Designing a minibinder for a Sorangium cellulosum NACHT domain-containing protein

Target sequence: MAADLIDFGIERSRHEHFFGREDVLAAIERYLDGAGASGRWVLVTGGPGMGKSAILSRWLEVQEERGHRAPHHFLRRDVMDWDRPEVVARSLAAQIEALYPAQKDPAARPESRLIELLARVSKHELVPRGERLVLVVDGLDEARSEGAGQNPLPSFLPYALPPRVHALCASRPQYPHLG

Starting binder sequence: SFFFFLISAIDFEEDKDGGERKASAEIVVFKKEDDDDDDDDDEEEEMEEELREAKKFVKKFAKYAKEQQEKKKQ

Predicted starting complex, target first:
């Protein structure tokens, strides 16, 4: 049962007519391609209205046109529990398990499910095939996290990503003098 | 009002020789697409501050991850 899957179709469809900024998409792809032995964090940082969600949605569309579906989660404070770290983790894990069903572990504990899954997928699927897995998270600054302004790293992902596992995240920067 | 956004790449690498683990960042800056030439002194100062704070955010991200990695060893 894929009970943890969330359909982000509405969120993505808001940007279905977004075009342009091929320079931004190329920069994202260049950074993803330039990753070393470990996975890489790629951040899209800027204020509201700058087109961060549109850039992520367009990046996802380009990947899907090439036959690749990247796991993704769009955070929205006012829609269900989508801004809770455990919900984000379950959502991403379910999408990854759908892509790599052989790596599903029915005995996985909820608190370590995503982290351990990423390690297994990296070792048994990605590295041997020379492939990558990119996790896309929009609205990183909107996640419910204790001390969010002091800790920008999301609690639901390991800081040291396994080989060939990358995170593409959008976030607003913190502006102390503006609030 | 925001004038820029950044695309940043952040790496966390382990040193196999038992040296300290390292975090590094690369940054590229993109201006707001529909930029007009109607800038005044207050707007220029706000733009410079915005860029400075965005770069601080990216550096804080990398620094925090390095600190969490070091706490793991305790």
């Amino acid at each position: 049962m894929a009970a943890d899957l969330i359909d982000f179709g509405i969120e993505r469809s808001r940007h279905e007519h977004f075009f342009g900024r091929e320079d931004v998409l190329a920069a994202i792809e260049r950074y993803l391609d330039g990753a070393g032995a470990s996975g890489r964090w790629v951040l899209v940082t800027g204020g509201p209205g700058m087109g961060k969600s549109a850039i992520l949605s367009r990046w996802l569309e380009v990947q899907e046109e090439r036959g690749h579906r990247a796991p993704h989660h769009f955070l929205r404070r006012d829609v269900m529990d989508w801004d809770r770290p455990e919900v984000v983790a379950r959502s991403l894990a379910a999408q990854i398990e759908a892509l790599y069903p052989a790596q599903k572990d029915p005995a996985a504990r909820p608190e370590s499910r995503l982290i351990e899954l990423l390690a297994r997928v990296s070792k048994h699927e990605l590295v041997p095939r020379g492939e990558r897995l990119v996790l896309v998270v929009d609205g990183l600054d909107e996640a419910r996290s204790e001390g969010a302004g002091q800790n920008p790293l999301p609690s639901f992902l390991p800081y040291a990503l396994p080989p060939r596992v990358h995170a593409l995240c959008a976030s607003r920067p913190q502006y102390p003098h503006l609030g | 009002s925001f004038f820029f956004f950044l695309i940043s790449a952040i790496d966390f690498e382990e040193d196999k020789d038992g040296g300290e683990r390292k975090a590094s960042a690369e940054i590229v800056v993109f201006k707001k697409e529909d930029d007009d030439d109607d800038d005044d002194d207050d707007e220029e100062e706000e733009m410079e501050e915005e860029l400075r704070e965005a770069k601080k955010f990216v550096k804080k991200f990398a620094k925090y991850a390095k600190e969490q990695q070091e706490k793991k060893k305790q």

Every structure described here, and every gain, loss or tie in binding, was computed rather than measured.

1. The first candidate carried Ser8Ala/Lys60Asn. Ser8, in the binder's first strand, paired backbone to backbone with target Leu43, while helical Lys60 grazed target Pro152 and Gln174. Following these mutations, the binder was predicted to bind more strongly, and it became the baseline. Ala8 kept the pairing, and Asn60 made no lasting contact. Alanine may suit the nonpolar surroundings better, but neither mutation was tested alone.

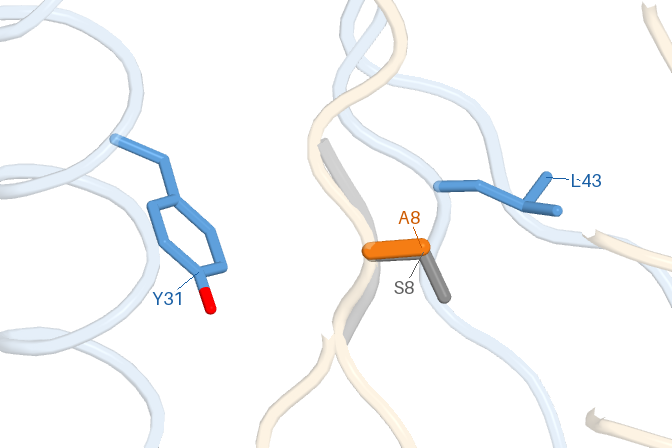
Ser8Ala near target Tyr31 and Leu43, with the old side chain gray, the new one orange and target residues blue. Each close-up shows one of several predicted models, with close polar atoms joined by dashes; the description keeps to bonds found in a majority of the models.

2. Val58Ile/Phe61Tyr altered the helix, where Val58 brushed target Leu43 and Phe61 rested on target Trp41 and Leu153. The modelled complex formed less readily, so the baseline stood. Ile58 stayed marginal. Tyr61 contacted target Leu43, Pro152 and Leu153 and hydrogen-bonded to the Pro152 backbone, but left Trp41. A hydroxyl may fit poorly in this hydrophobic patch, though the larger Ile58 could also be responsible.

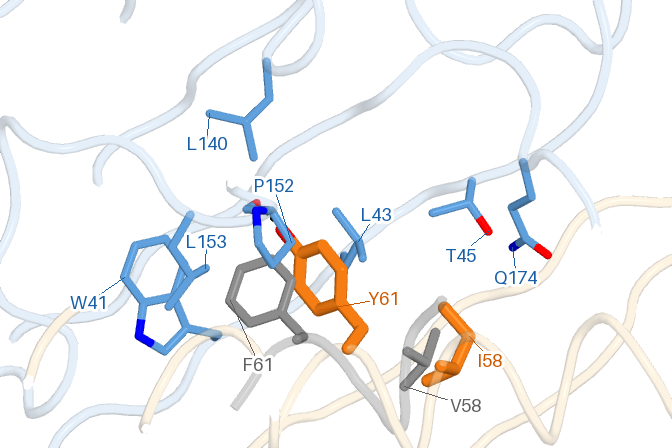
Val58Ile/Phe61Tyr, with target Trp41, Leu43, Pro152 and Leu153.

3. Next came Ile27Gln/Glu53His. Ile27, in the second strand, skimmed target Tyr31, and helical Glu53 lay against target Tyr175. Predicted binding moved neither up nor down, and neither mutation was kept. Gln27 made a backbone hydrogen bond to Tyr31, while His53 left Tyr175 and only grazed target Pro173. The small gain and loss may have cancelled.

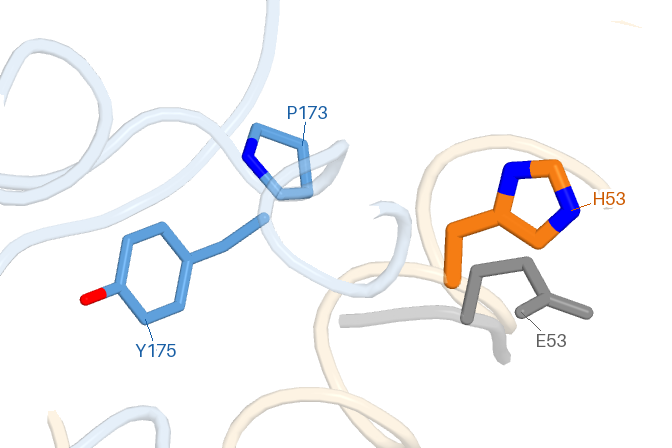
Glu53His, with target Pro173 and Tyr175.

4. Tyr64Asp replaced a helical ring that only brushed target Asn151 in the baseline. This candidate was probably indistinguishable from the baseline in predicted affinity and was set aside. Asp64 lay against target Leu153 and Leu178. Tolerance of such a different side chain suggested that the ring had contributed little.

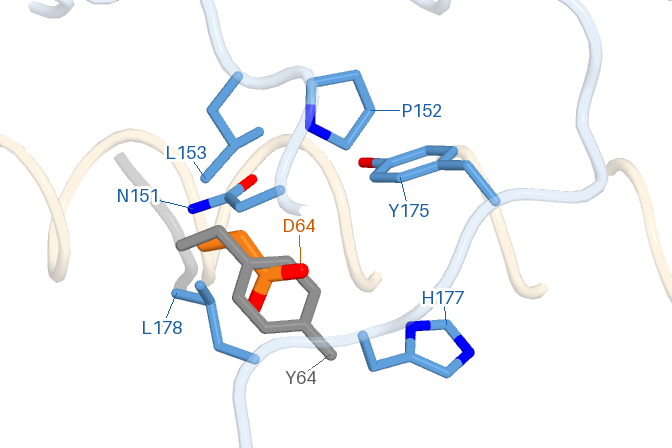
Tyr64Asp, with target Asn151, Leu153 and Leu178.

5. Ala65Lys lengthened a helical residue that touched target Leu153 and Tyr159. The variant's predicted affinity stayed level, and Ala65 remained. Lys65 reached target Trp41 and Tyr159 and hydrogen-bonded to the backbone of target Pro154 and Leu157, while binder Glu26 lost its salt bridge to target Arg40. The cost of stripping water from lysine may have offset its new bonds.

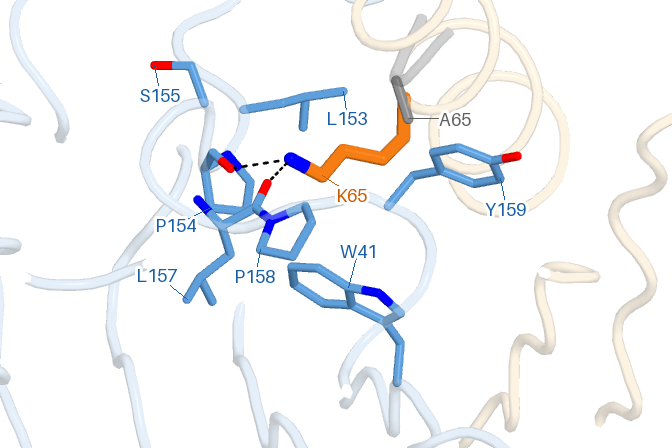
Ala65Lys, with target Trp41, Pro154, Leu157 and Tyr159.

6. Asp11Glu/Phe30Val changed both strands. Asp11 formed a salt bridge with target Arg40, and Phe30 covered Asp23, Val24 and Ala27 on a target helix. Computed affinity turned out lower, and the pair was dropped. Glu11 kept the bridge and added a hydrogen bond to the backbone of target Gly36, whereas Val30 barely reached Val24. Losing the ring's broad cover was the likelier cause.

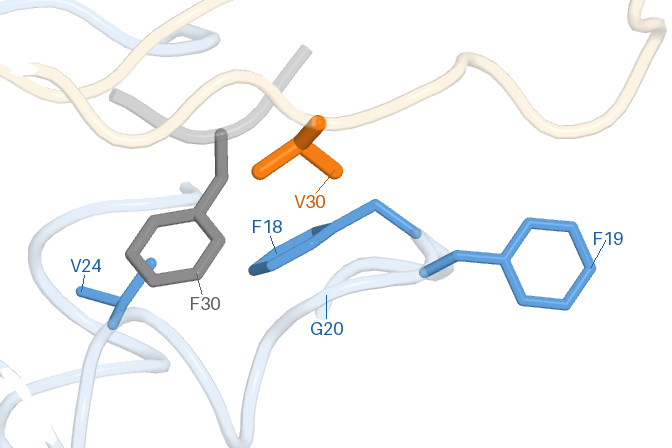
Phe30Val near target Val24, with the old binder laid onto the new pose.

7. In Glu50Lys/Ala65Glu, both on the helix, Glu50 had grazed target Tyr175 and Ala65 had touched target Leu153 and Tyr159. The binder was predicted to bind more weakly and was discarded. Its pose shifted, Lys50 found no stable partner, and Glu65 retained only Tyr159. Since lysine had been tolerated at 65, length alone was an unlikely cause; the negative charge there or the charge reversal at 50 may have mattered.

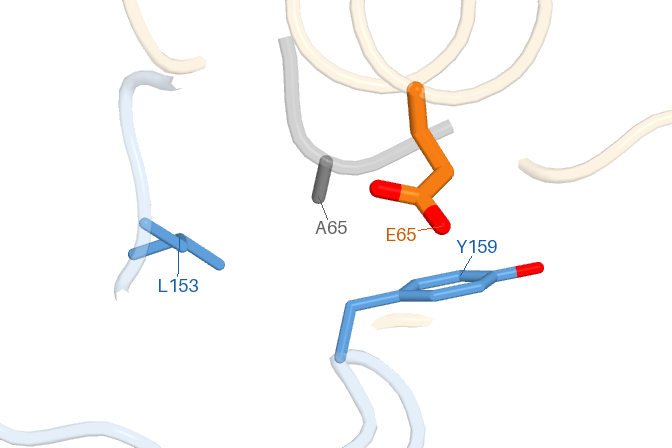
Ala65Glu, with target Leu153 and Tyr159.

8. Phe5Tyr/Phe12Ile changed two rings in the first strand. Phe5 nestled among target Arg21, Val24, Gly47, Gly51, Lys52 and Ile55, and Phe12 lay on target Trp41 and Tyr159. The modelled complex formed as readily as before, leaving the baseline in place. Tyr5 kept much of that packing and hydrogen-bonded to the Gly51 backbone, while Ile12 contacted target Tyr159 and Ala160. Both replacements plausibly preserved enough nonpolar surface.

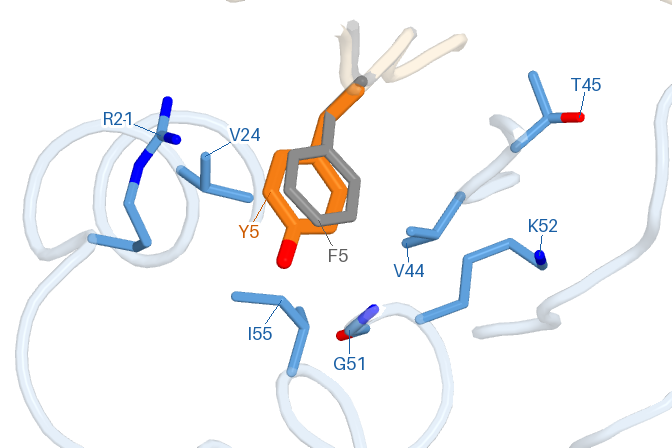
Phe5Tyr, with target Arg21, Val24, Gly51 and Ile55.

9. Gln68Trp replaced a helical residue that hydrogen-bonded to target Asn151 and touched target Leu153. Predicted binding did not move, and the mutation was not adopted. The pose shifted, with Trp68 lying against target Asn151 and Ser155. These polar loop residues probably offered a large hydrophobic ring little reward.

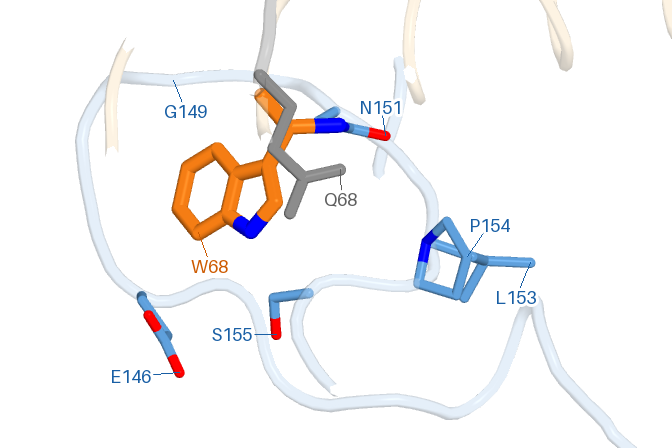
Gln68Trp, with target Asn151, Leu153 and Ser155.

10. The next candidate was Phe3Tyr/Ala54Lys. Phe3, in the first strand, sat on target Gly47 and Pro48, and helical Ala54 lightly touched target Thr45 and Pro173. Modelling marked it as probably looser than the baseline, which was retained. Tyr3 traded Pro48 for target Met50, and Lys54 pressed on Thr45, which binder Leu6 no longer packed against. Lysine may have crowded the strand pairing, although Tyr3 could have contributed.

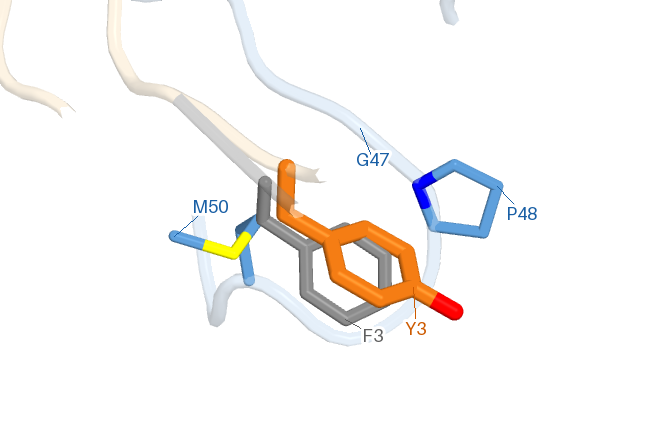
Phe3Tyr, with target Gly47, Pro48 and Met50.

11. Lys32Tyr/Ala54Ser combined a second-strand position lacking any stable target contact with the alanine beside target Thr45 and Pro173. Predicted affinity rose, making this the new baseline. Tyr32 lay against target Arg21 and hydrogen-bonded to target Asp23, while Ser54 remained marginal. Tyrosine suits such a site because its ring can lie along arginine while its hydroxyl meets a carboxylate. It was the likelier contributor, though it was not tested alone.

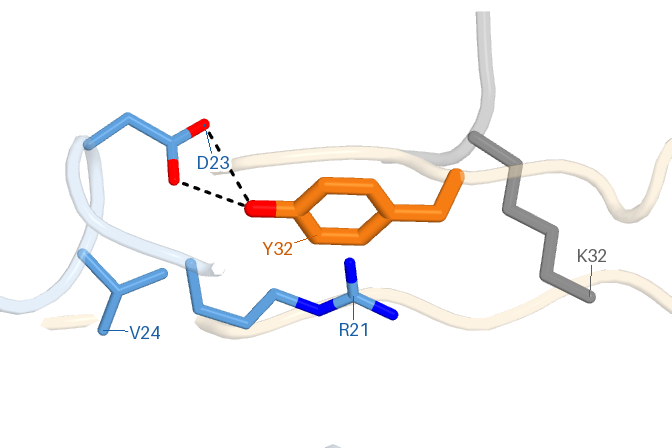
Lys32Tyr, with target Arg21, Asp23 and Val24.

12. Gln68Glu put a charge on a helical residue that now had no persistent target contact. Computed affinity was unchanged, so Gln68 stayed. Glu68 touched and hydrogen-bonded to target Asn151, but such a bond may merely replace one to water. Like tryptophan before it, glutamate suggested a permissive position.

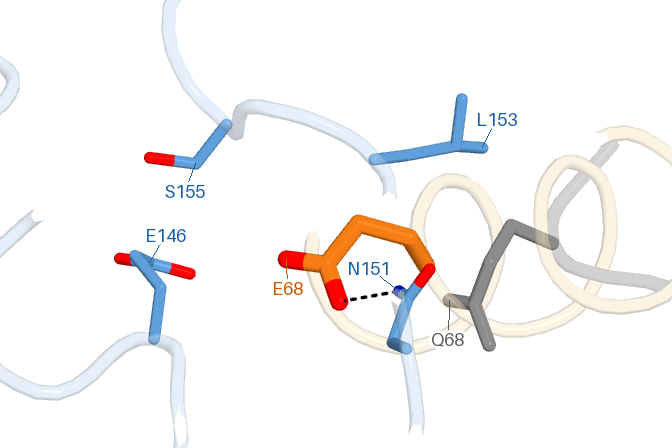
Gln68Glu, with target Asn151, Leu153 and Ser155.

13. Tyr32Lys/Ser54His removed the tyrosine engaging target Arg21 and Asp23 and enlarged the serine near target Thr45 and Pro173. The binder was predicted to bind more weakly, and the baseline held. Lys32 again lacked a partner. His54 contacted target Thr45, Gly46 and Pro173 and hydrogen-bonded to the Gly46 backbone. The result fitted a useful Tyr32, a need for a small residue at 54, or both.

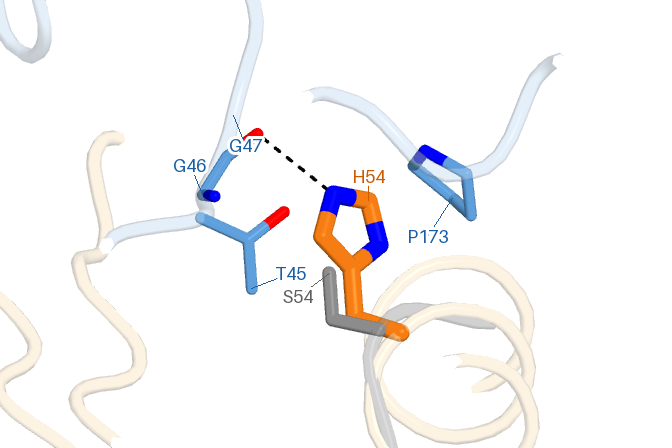
Ser54His, with target Thr45, Gly46 and Pro173.

14. Asp11Trp replaced the first-strand acid that formed a salt bridge with target Arg40. The modelled complex formed just as readily, and Asp11 was retained. Trp11 rested against Arg40 instead. Either ring packing compensated for the lost charge pair, or the bridge had been worth little.

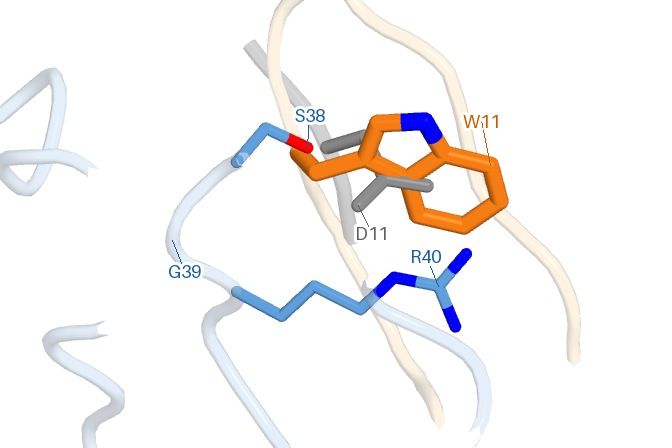
Asp11Trp, with target Ser38, Gly39 and Arg40.

15. Gln69Ile changed a helical residue lying against target Tyr159. Predicted binding moved upward, and this candidate became the baseline. Ile69 kept Tyr159 and also reached target Ala160, although binder Phe12 and Phe57 shed some contacts. As the only mutation, it could take the credit, probably because a branched hydrocarbon covers this nonpolar patch better than an amide.

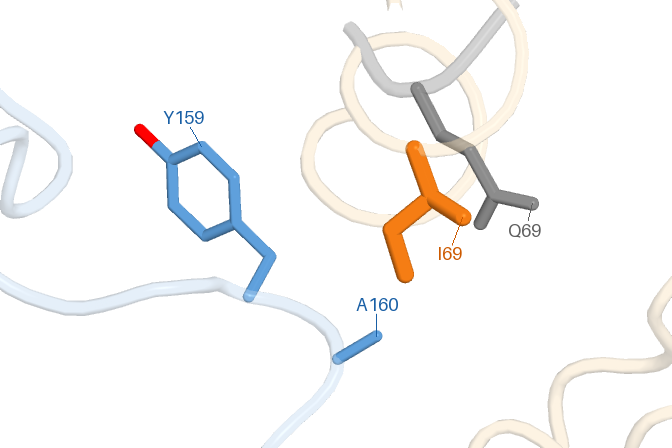
Gln69Ile, with target Tyr159 and Ala160.

16. Glu26Tyr altered a second-strand residue resting on target Tyr31. The candidate was predicted to be about as tight as the baseline and was not kept. Tyr26 touched the same Tyr31 and nothing new, so its ring apparently added little to what glutamate had supplied.

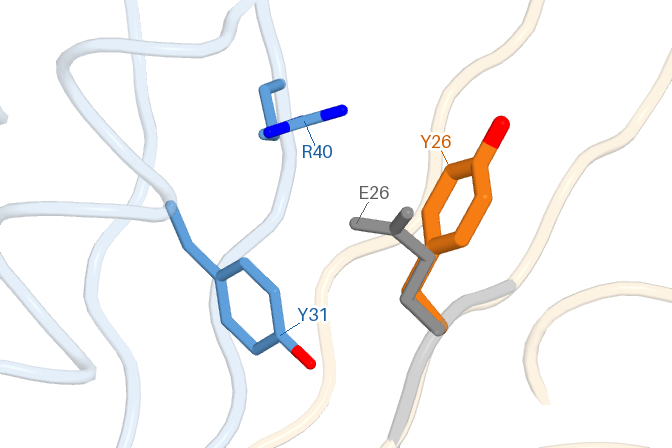
Glu26Tyr, with target Tyr31 and Arg40.

17. Ile10Val shortened a first-strand residue that paired with the backbone of target Trp41 and leaned on target Leu43. Predicted affinity stayed level, and Ile10 remained. Val10 lost the Leu43 contact but kept the pairing, suggesting that the backbone mattered more here than one methyl group.

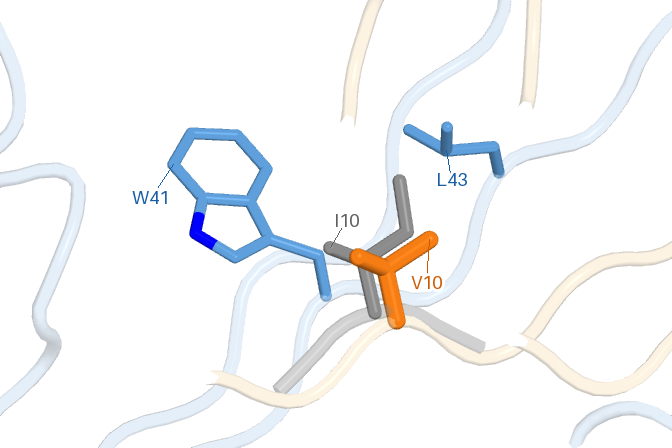
Ile10Val, with target Trp41 and Leu43.

The best design was candidate 15, carrying Ser8Ala/Lys32Tyr/Ala54Ser/Lys60Asn/Gln69Ile. It was predicted to bind far better than the starting design, with a confidently modelled interface.

Final binder sequence: SFFFFLIAAIDFEEDKDGGERKASAEIVVFKYEDDDDDDDDDEEEEMEEELRESKKFVKNFAKYAKEQIEKKKQ

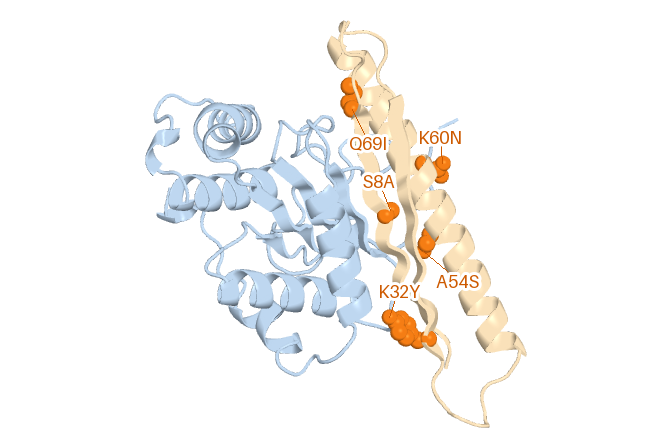
The whole final complex, with the target pale blue, the binder pale orange and side chains that differ from the start as orange spheres.

The predictions favored a binder that paired a strand with the target and flanked it with hydrophobic side chains. Binder Phe4, Leu6, Ala8 and Ile10 made backbone bonds to target Gly47, Thr45, Leu43 and Trp41, respectively. On one side, binder Phe5, Ile7 and Phe30 gathered around target Val24, with Ile7, Ala9 and Val28 against target Tyr31. On the other, binder Phe57 lay on target Pro173, and Phe61 on target Trp41, Leu43 and Leu153. Several of these positions were never varied, so their importance was inferred from structure alone.

At the edges, the predictions favored isoleucine at binder position 69, against target Tyr159 and Ala160, and probably tyrosine at 32, against target Arg21 and Asp23, with a small residue at 54. Binder positions 11, 26, 64 and 68 accepted very different side chains without predicted gain. The changes to avoid, each seen only alongside another mutation, were shrinking Phe30, adding a hydroxyl to Phe61, placing a large residue at 54 and introducing glutamate at 65. An extra hydrogen bond was not in itself a reliable sign of tighter predicted binding.